The starting design was a nanobody directed at a DUF2007 domain-containing protein from a Candidatus Aenigmatarchaeota archaeon, and it had no well-defined way of sitting on that target. All structures and binding effects described here came from evaluating computer-built interfaces, and none was measured.

Target sequence: MDAVFFIKKERYENIKNMLLSDDMVSRQSLDFRDNKVLGMENEGYYLKISGSKESIEKARKIIGSSGKELIGKEKELILKKINEQENDAVAGFGNIFG

Starting nanobody: EVQLVESGGGLVQAGGSLGLSCSASGLLLGDNVNGWYRQAPGKQREFVARILSGRKTYYADTVKGRFTISRDNAKNTVYLQMNSLKPEDTAVYYCSSLTADASQYWGQGTLVTVSS

A model of the two together, with the target as the first chain:
Amino acid sequence: MDAVFFIKKERYENIKNMLLSDDMVSRQSLDFRDNKVLGMENEGYYLKISGSKESIEKARKIIGSSGKELIGKEKELILKKINEQENDAVAGFGNIFG
Amino acid sequence: EVQLVESGGGLVQAGGSLGLSCSASGLLLGDNVNGWYRQAPGKQREFVARILSGRKTYYADTVKGRFTISRDNAKNTVYLQMNSLKPEDTAVYYCSSLTADASQYWGQGTLVTVSS
């Protein structure tokens, strides 16, 4: 399962440390992206978490009011931007162009 | 300027072993959260292993018991020892470093191909 969160800039360092130190959450894929790296205008950070339902629920509780879970079109937009950046990098290793 | 440079990728037969290195310049890895991720063509990038600044380690379930992350602060290098390799481990492997002030850095990747 994938979940995407926005995390407020002023809360990010604390939330990041709590997530990375949690035994359940830190075993999952955690991908933190500055909104500027994704071409977004809002100040703050996006987190994509991929893992079990239980791990995502734990992350949701840790984030709490320090952020917001993205759903629907907003979630899909962020996932698309992340996937595009990652797929472009991998394509270079496939010798597709040389 | 910050650079992360992975090395050690290559072709290896299933059941074999391979060690990856990630050397850093422009930052101290010991102060950061360091990790390895991997991505096969057409798939999402996935977490492999993480080592905190306090040296606690975490692994994805798919690699636990086979892969070991470590860090040598004196050499400013993070390692991934991969044992009992499977064709499913074939991917580009990326080193990452996440600083306390929210800057995340990625290497260019190193290709690991596991043949059956």
């Amino acid at each position: 399962m994938d979940a995407v969160f926005f995390i407020k800039k002023e809360r990010y360092e604390n939330i990041k440390n709590m997530l990375l130190s949690d035994d359940m959450v830190s075993r999952q894929s955690l991908d933190f992206r500055d909104n500027k790296v994704l071409g977004m205008e809002n100040e703050g950070y996006y987190l994509k978490i991929s893992g079990s339902k239980e791990s995502i629920e734990k992350a949701r509780k840790i984030i709490g009011s320090s952020g917001k879970e993205l759903i629907g079109k907003e979630k899909e937009l962020i996932l698309k931007k992340i996937n595009e950046q990652e797929n472009d990098a991998v394509a270079g290793f496939g010798n597709i162009f040389g | 300027e910050v650079q992360l440079v992975e090395s050690g990728g290559g072709l290896v037969q299933a059941g074999g072993s391979l060690g990856l290195s990630c050397s850093a310049s422009g930052l101290l890895l010991g102060d950061n959260v360091n990790g390895w991720y991997r991505q096969a063509p057409g798939k999402q990038r996935e977490f492999v292993a993480r080592i905190l600044s306090g040296r606690k380690t975490y692994y994805a379930d798919t690699v636990k018991g086979r892969f070991t992350i470590s860090r040598d602060n004196a050499k400013n290098t993070v390692y991934l020892q991969m044992n009992s390799l499977k064709p499913e481990d074939t991917a580009v492997y990326y080193c990452s470093s996440l600083t306390a002030d929210a800057s995340q850095y990625w290497g260019q990747g190193t290709l690991v191909t596991v043949s059956s």

Residues were numbered sequentially along each chain, without an antibody numbering scheme. All mutations were in the nanobody, and the starting design served as the current lead until a mutant outranked it.

The first mutant combined Y58→F in CDR2 with A100→L in CDR3, and it ranked lower. It removed a hydroxyl from one loop and added hydrophobic bulk to the other. Neither design docked reliably, so no contact could account for the drop.

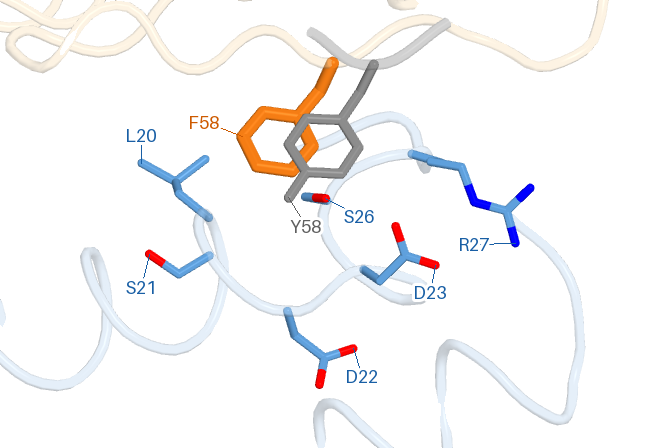
Y58→F is shown near target D23, S26 and R27, with the old side chain gray, the new one orange and target residues blue. Dashes in these pictures mark polar contacts in a single prediction; some don't hold up in repeat predictions, and the text doesn't count them.

With Y59→L in CDR2 and L98→I in CDR3, computed binding stayed about level. An aromatic ring became an aliphatic chain, and the branch in residue 98 moved closer to the backbone. The nanobody's placement remained uncertain.

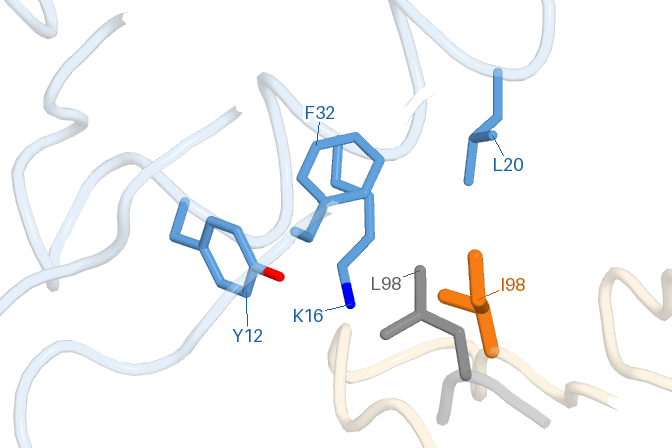
L98→I is shown with target Y12, K16, L20 and F32.

Pairing Y58→F with L98→R made the modelled interaction weaker. Arginine put a long, charged side chain in place of a hydrophobic one in CDR3, but there was no dependable interface from which to read its effect.

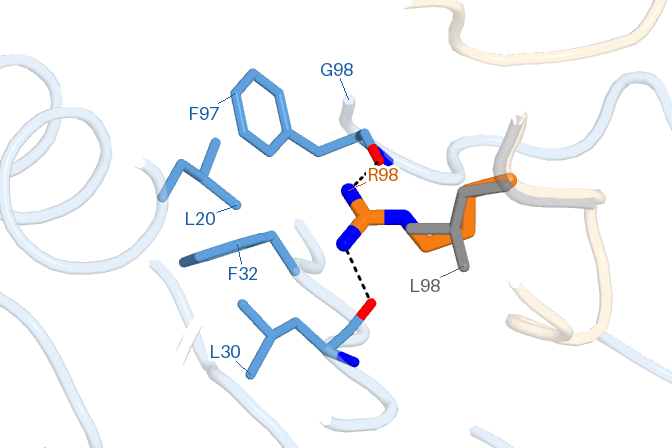
L98→R is shown near target L20, L30 and F32, with the old binder laid onto the new pose.

Y58→R together with L98→M sent computed binding down. Here the positive charge went into CDR2, while position 98 stayed nonpolar and became more flexible. The binding mode was still unresolved, leaving the loss unexplained.

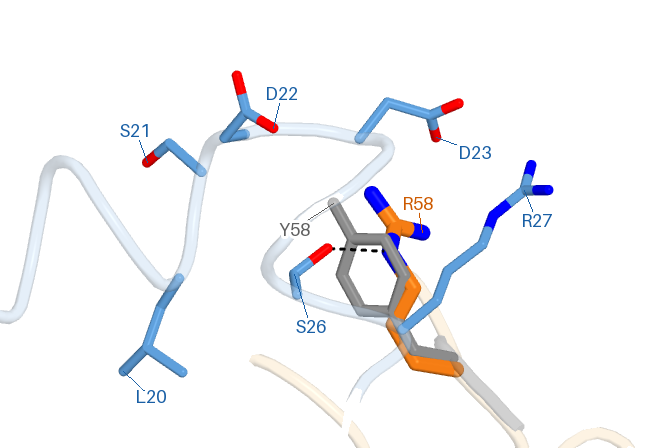
Y58→R is shown with target S21, D22, D23, S26 and R27.

A mutant carrying L98→W and T99→S ranked lower. It set a large indole beside a smaller hydroxyl-bearing residue in CDR3, and it too failed to settle on the target.

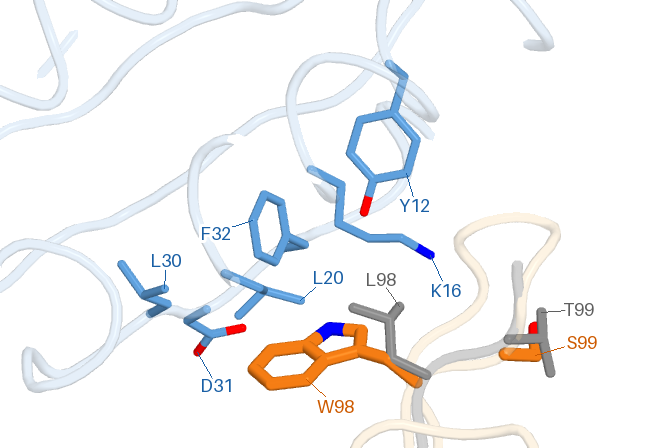
L98→W and T99→S are shown with target K16, L20, L30 and F32.

The modelled interaction weakened with A102→E and Q104→K. These mutations introduced opposite charges farther along CDR3. Charged groups need well-placed partners to repay the cost of shedding water, and the uncertain docking could not show whether they had any.

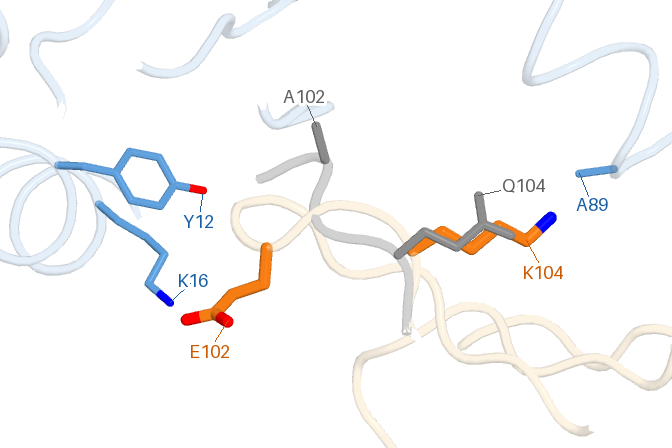
A102→E and Q104→K are shown near target Y12, K16 and A89, with the old binder laid onto the new pose.

T99→P and S103→A, both in CDR3, raised computed binding greatly. The nanobody now took up a defined position, with its A103 nestled against target R33, D34 and Y45, where two strands contributed to the surface. Its P99 only grazed target K16. Proline restricts the backbone and may have held the loop in a suitable shape, while alanine offered a compact methyl group with no hydroxyl to satisfy. Their separate contributions were unknown, and both were kept as this mutant became the current lead.

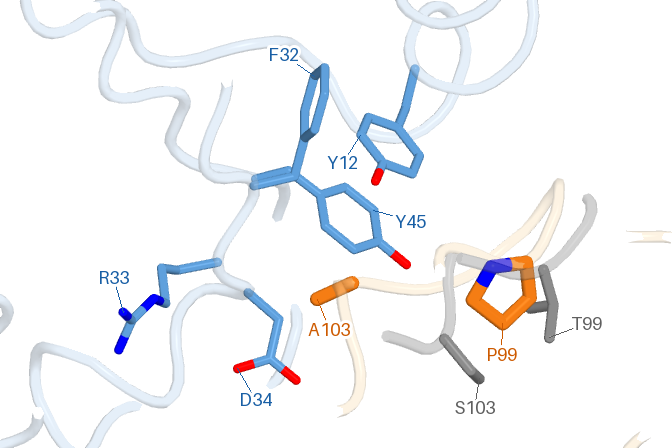
S103→A and T99→P are shown with target F32, R33, D34 and Y45.

A100→Y with A102→I ranked about the same as the current lead. The nanobody's Y100 lay against target E13, as the alanine had, and a backbone hydrogen bond to target K16 passed from residue 100 to P99. I102 kept the backbone hydrogen bond to target Y12, a contact that needs no particular side chain. The nanobody's D101 gained a backbone hydrogen bond to target E13 but also brought its negative charge close to that glutamate. The added bulk yielded no net benefit.

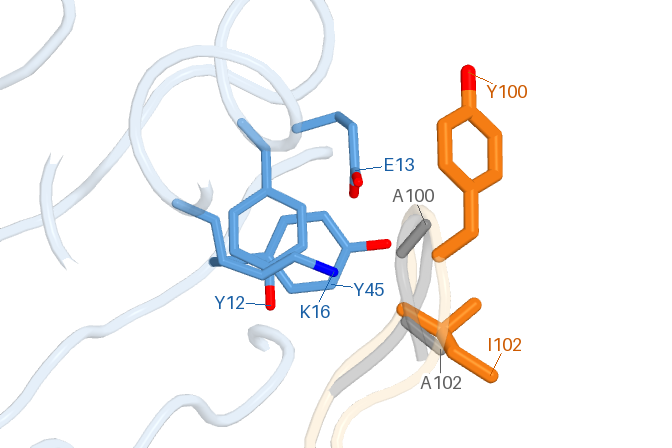
A100→Y and A102→I are shown with target Y12, E13, K16 and Y45.

The modelled interaction grew stronger with Y58→F and D101→Y. In CDR2, F58 gave up the tyrosine's hydrogen bond and packing with target D23 but stayed against S26 and R27 on a target helix. In CDR3, Y101 retained the backbone hydrogen bond to target Y45, added one to E13 and packed against that glutamate. Replacing an acid with a neutral ring beside an acidic residue plausibly helped, although the mutations were not separated.

Elsewhere, the nanobody's R50 gained a hydrogen bond to target S26 and its P99 a backbone hydrogen bond to K16. Its A100 eased away from target E13, and its framework Q39 and Y94 lost contacts with target E86 and V90. This mutant became the current lead.

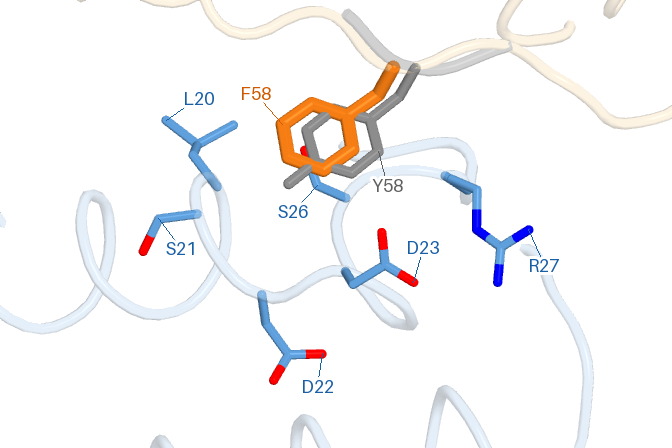
Y58→F is shown with target S21, D23, S26 and R27.

R50→H in CDR2 and Q104→H in CDR3 caused computed binding to fall steeply, and the defined placement was lost. The nanobody's R50 had rested on target L20 and hydrogen-bonded to both the side chain and backbone of S26. Its Q104 had hydrogen-bonded to the backbone of target strand residues L30 and F32. A short, rigid imidazole probably could not reproduce the reach of arginine or the geometry of the glutamine amide, though either mutation might have caused most of the loss.

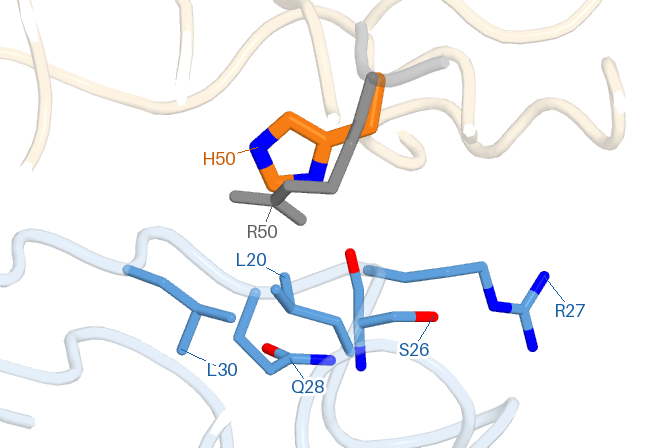
R50→H is shown with target L20, S26, R27 and L30.

The mutant with Y59→R and L98→I ranked lower. The nanobody's I98 preserved the leucine's contacts with target K16 and F32 and also reached L20. Its R59, like the tyrosine, only brushed target R27, but now placed a positive charge near another. Although small contacts appeared elsewhere, Y101 lost its backbone hydrogen bonds to target E13 and Y45. The charge or those lost bonds may have outweighed the added packing.

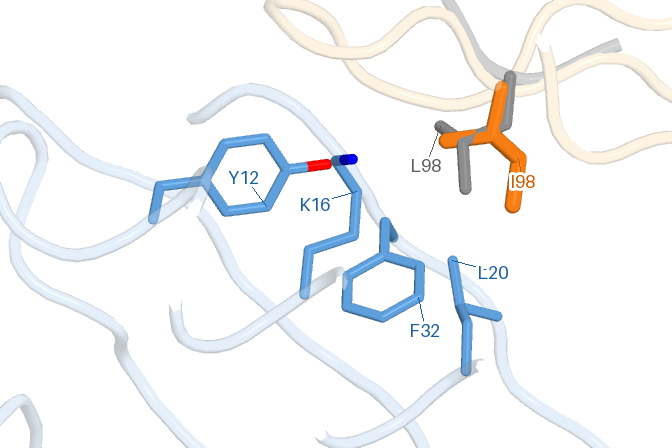
L98→I is shown with target Y12, K16, L20 and F32.

F58→H and A100→W left the modelled interaction much weaker, with no reliable docking. Histidine put a smaller, more polar ring where the nanobody's F58 had leaned on target S26 and R27. Tryptophan replaced an alanine that had only skimmed target E13 and K16. Tyrosine had been accommodated at 100, so bulk alone was an incomplete explanation, and poorer packing at 58 may have contributed.

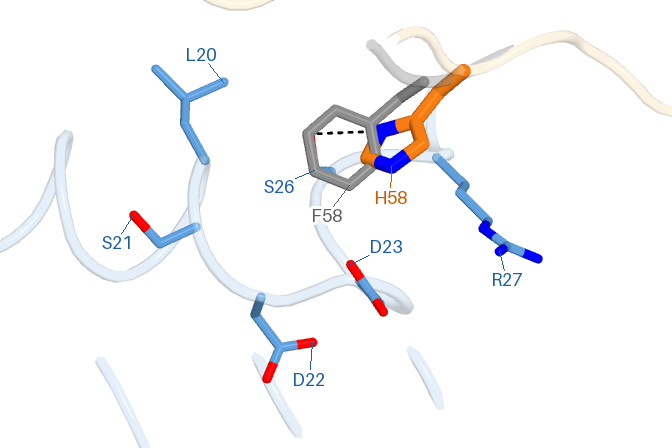
F58→H is shown with target S21, D23, S26 and R27.

Computed binding dropped sharply with Y59→V and L98→F. The nanobody's V59 remained marginal to target R27, while F98 contacted target K16, L20 and F32, and F58 picked up D23. However, Y101 lost its backbone hydrogen bond to target Y45, and Q104 lost its bond to the L30 backbone. The larger ring may have nudged CDR3 away from the target strands, or valine may have supported CDR2 less well. Touching more target residues had not ensured a better fit.

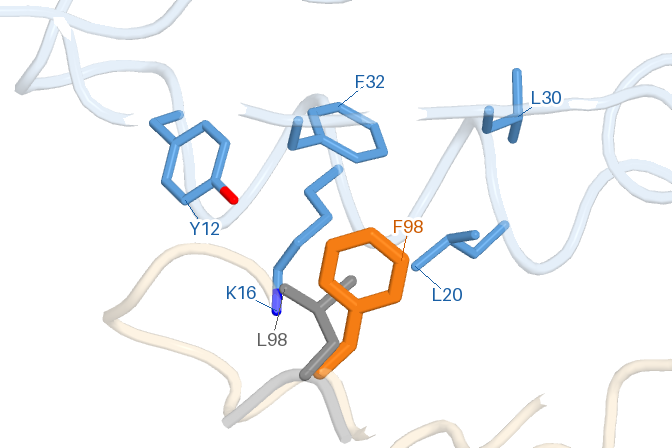
L98→F is shown with target K16, L20, L30 and F32.

A100→R and A102→E left the ranking essentially unchanged. The nanobody's R100 lay more fully against target E13 than alanine had, but formed no salt bridge. E102 made the same backbone hydrogen bond to target Y12. Both positions thus appeared to tolerate charge without profiting from it.

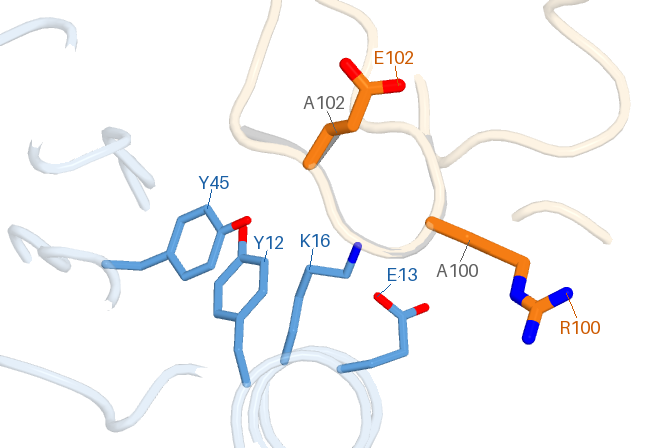
A102→E and A100→R are shown with target Y12, E13, K16 and Y45.

Combining L52→Y with A103→L gave a mutant that ranked far lower and no longer docked consistently. In CDR2, L52 had covered target helix residues L20 and S21, while in CDR3, A103 had fitted against target R33, D34 and Y45. Both mutations enlarged a side chain that was already in contact, so crowding at one or both sites was a likely cause.

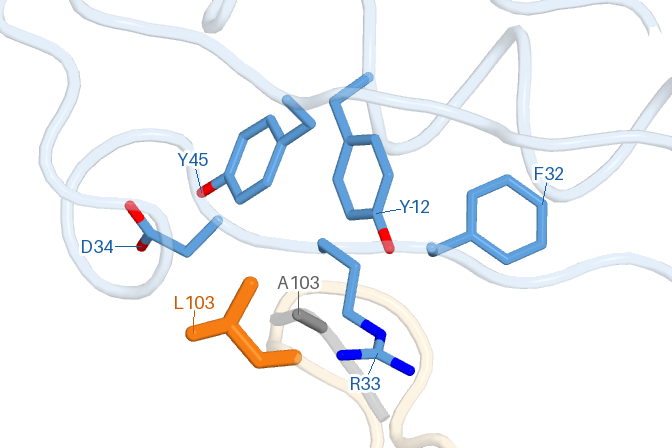
A103→L is shown with target F32, R33, D34 and Y45.

With F58→L and L98→K, the modelled interaction became far weaker and the nanobody's position uncertain. Leucine removed the flat ring that had rested on target S26 and R27. Lysine placed a positive charge where the nanobody's L98 had met target F32 and K16, a largely nonpolar contact bordered by a like charge. Either change could have undermined the interface.

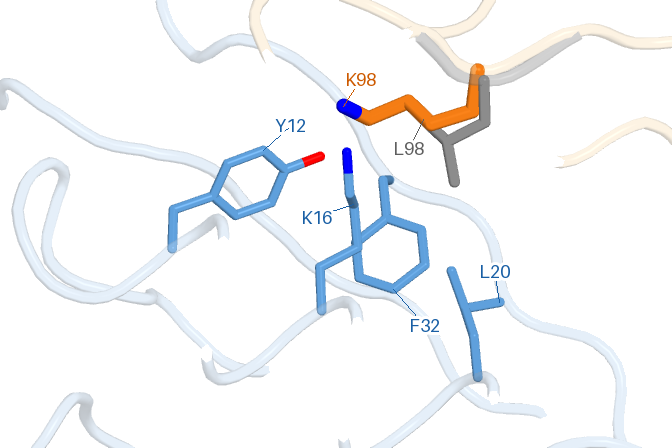
L98→K is shown near target K16, L20 and F32, with the mutant laid onto the earlier design's pose.

F58→M plus A103→D drove computed binding far down, again leaving no stable placement. Flexible methionine lacked the aromatic face that had met target S26 and R27. Aspartate brought a larger, charged group into the site of the nanobody's A103, beside target D34. Repulsion and the cost of burying a carboxylate may have outweighed any attraction to target R33.

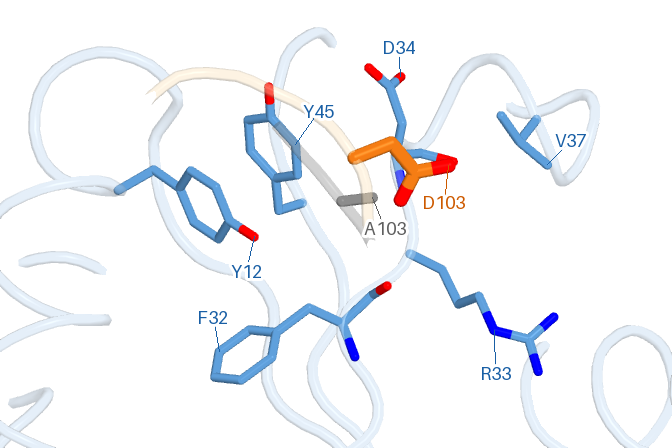
A103→D is shown with target R33, D34 and Y45.

The mutant bearing L98→I and A102→S ranked higher. The nanobody's I98 again added target L20 to the contacts with K16 and F32, bridging a helix and a strand, and this time Y101 kept its hydrogen bonds. S102 maintained the backbone hydrogen bond to target Y12 and made no new contact. The extra packing was a plausible source of the gain, but L98→I had ranked differently alongside Y59→L and Y59→R and was never tested alone. Both mutations were carried forward.

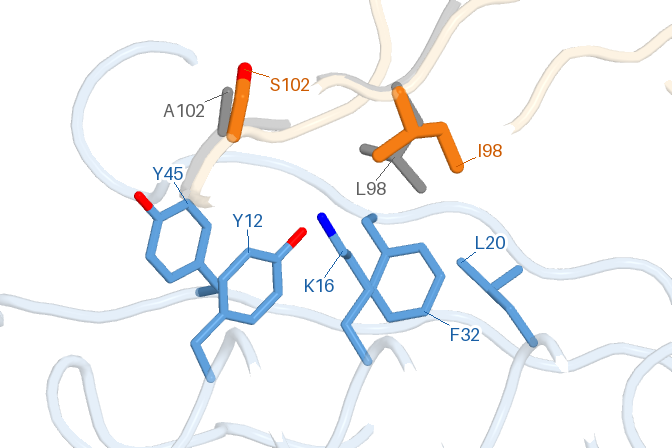
L98→I and A102→S are shown with target Y12, K16, L20 and F32.

That mutant was the best overall. It carried Y58→F, L98→I, T99→P, D101→Y, A102→S and S103→A, ranked far above the starting design and had a confidently predicted interface.

Final nanobody: EVQLVESGGGLVQAGGSLGLSCSASGLLLGDNVNGWYRQAPGKQREFVARILSGRKTFYADTVKGRFTISRDNAKNTVYLQMNSLKPEDTAVYYCSSIPAYSAQYWGQGTLVTVSS

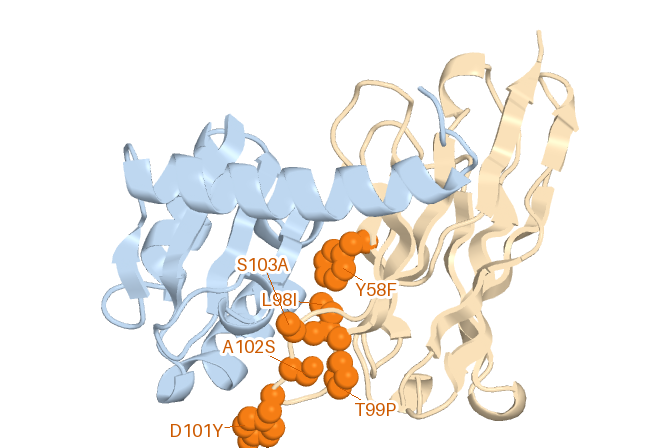
The whole final complex is shown with the target pale blue, the nanobody pale orange and side chains that differ from the start as orange spheres.

For this target, the predictions favored a binder that covered L20 and F32 with moderately sized nonpolar groups and hydrogen-bonded to the exposed backbone of the L30–F32 strand. In the nanobody, V33, L52 and I98 supplied that packing, while Q104 and framework Y37 supplied the bonds. CDR3 fared best with proline at 99, a neutral aromatic at 101 beside target E13, and a small alanine at 103 against target R33, D34 and Y45. CDR2 fared best with the long R50 reaching target S26 and an aromatic F58 on S26 and R27, with K56 forming a salt bridge to target D23. The framework extended the interface, with F47 on target R27–S29 and R45, Q39 and V92 on target helix residues E86, V90 and F93.

Nanobody positions 100 and 102 accepted varied side chains. With the caution that every mutation came in a pair, the predictions argued against charge or large rings at 98, bulk or an acid at 103, a larger residue at 52, and replacing Y59. They also disfavored histidine at 50 or 104 and giving up the six-membered aromatic ring at 58.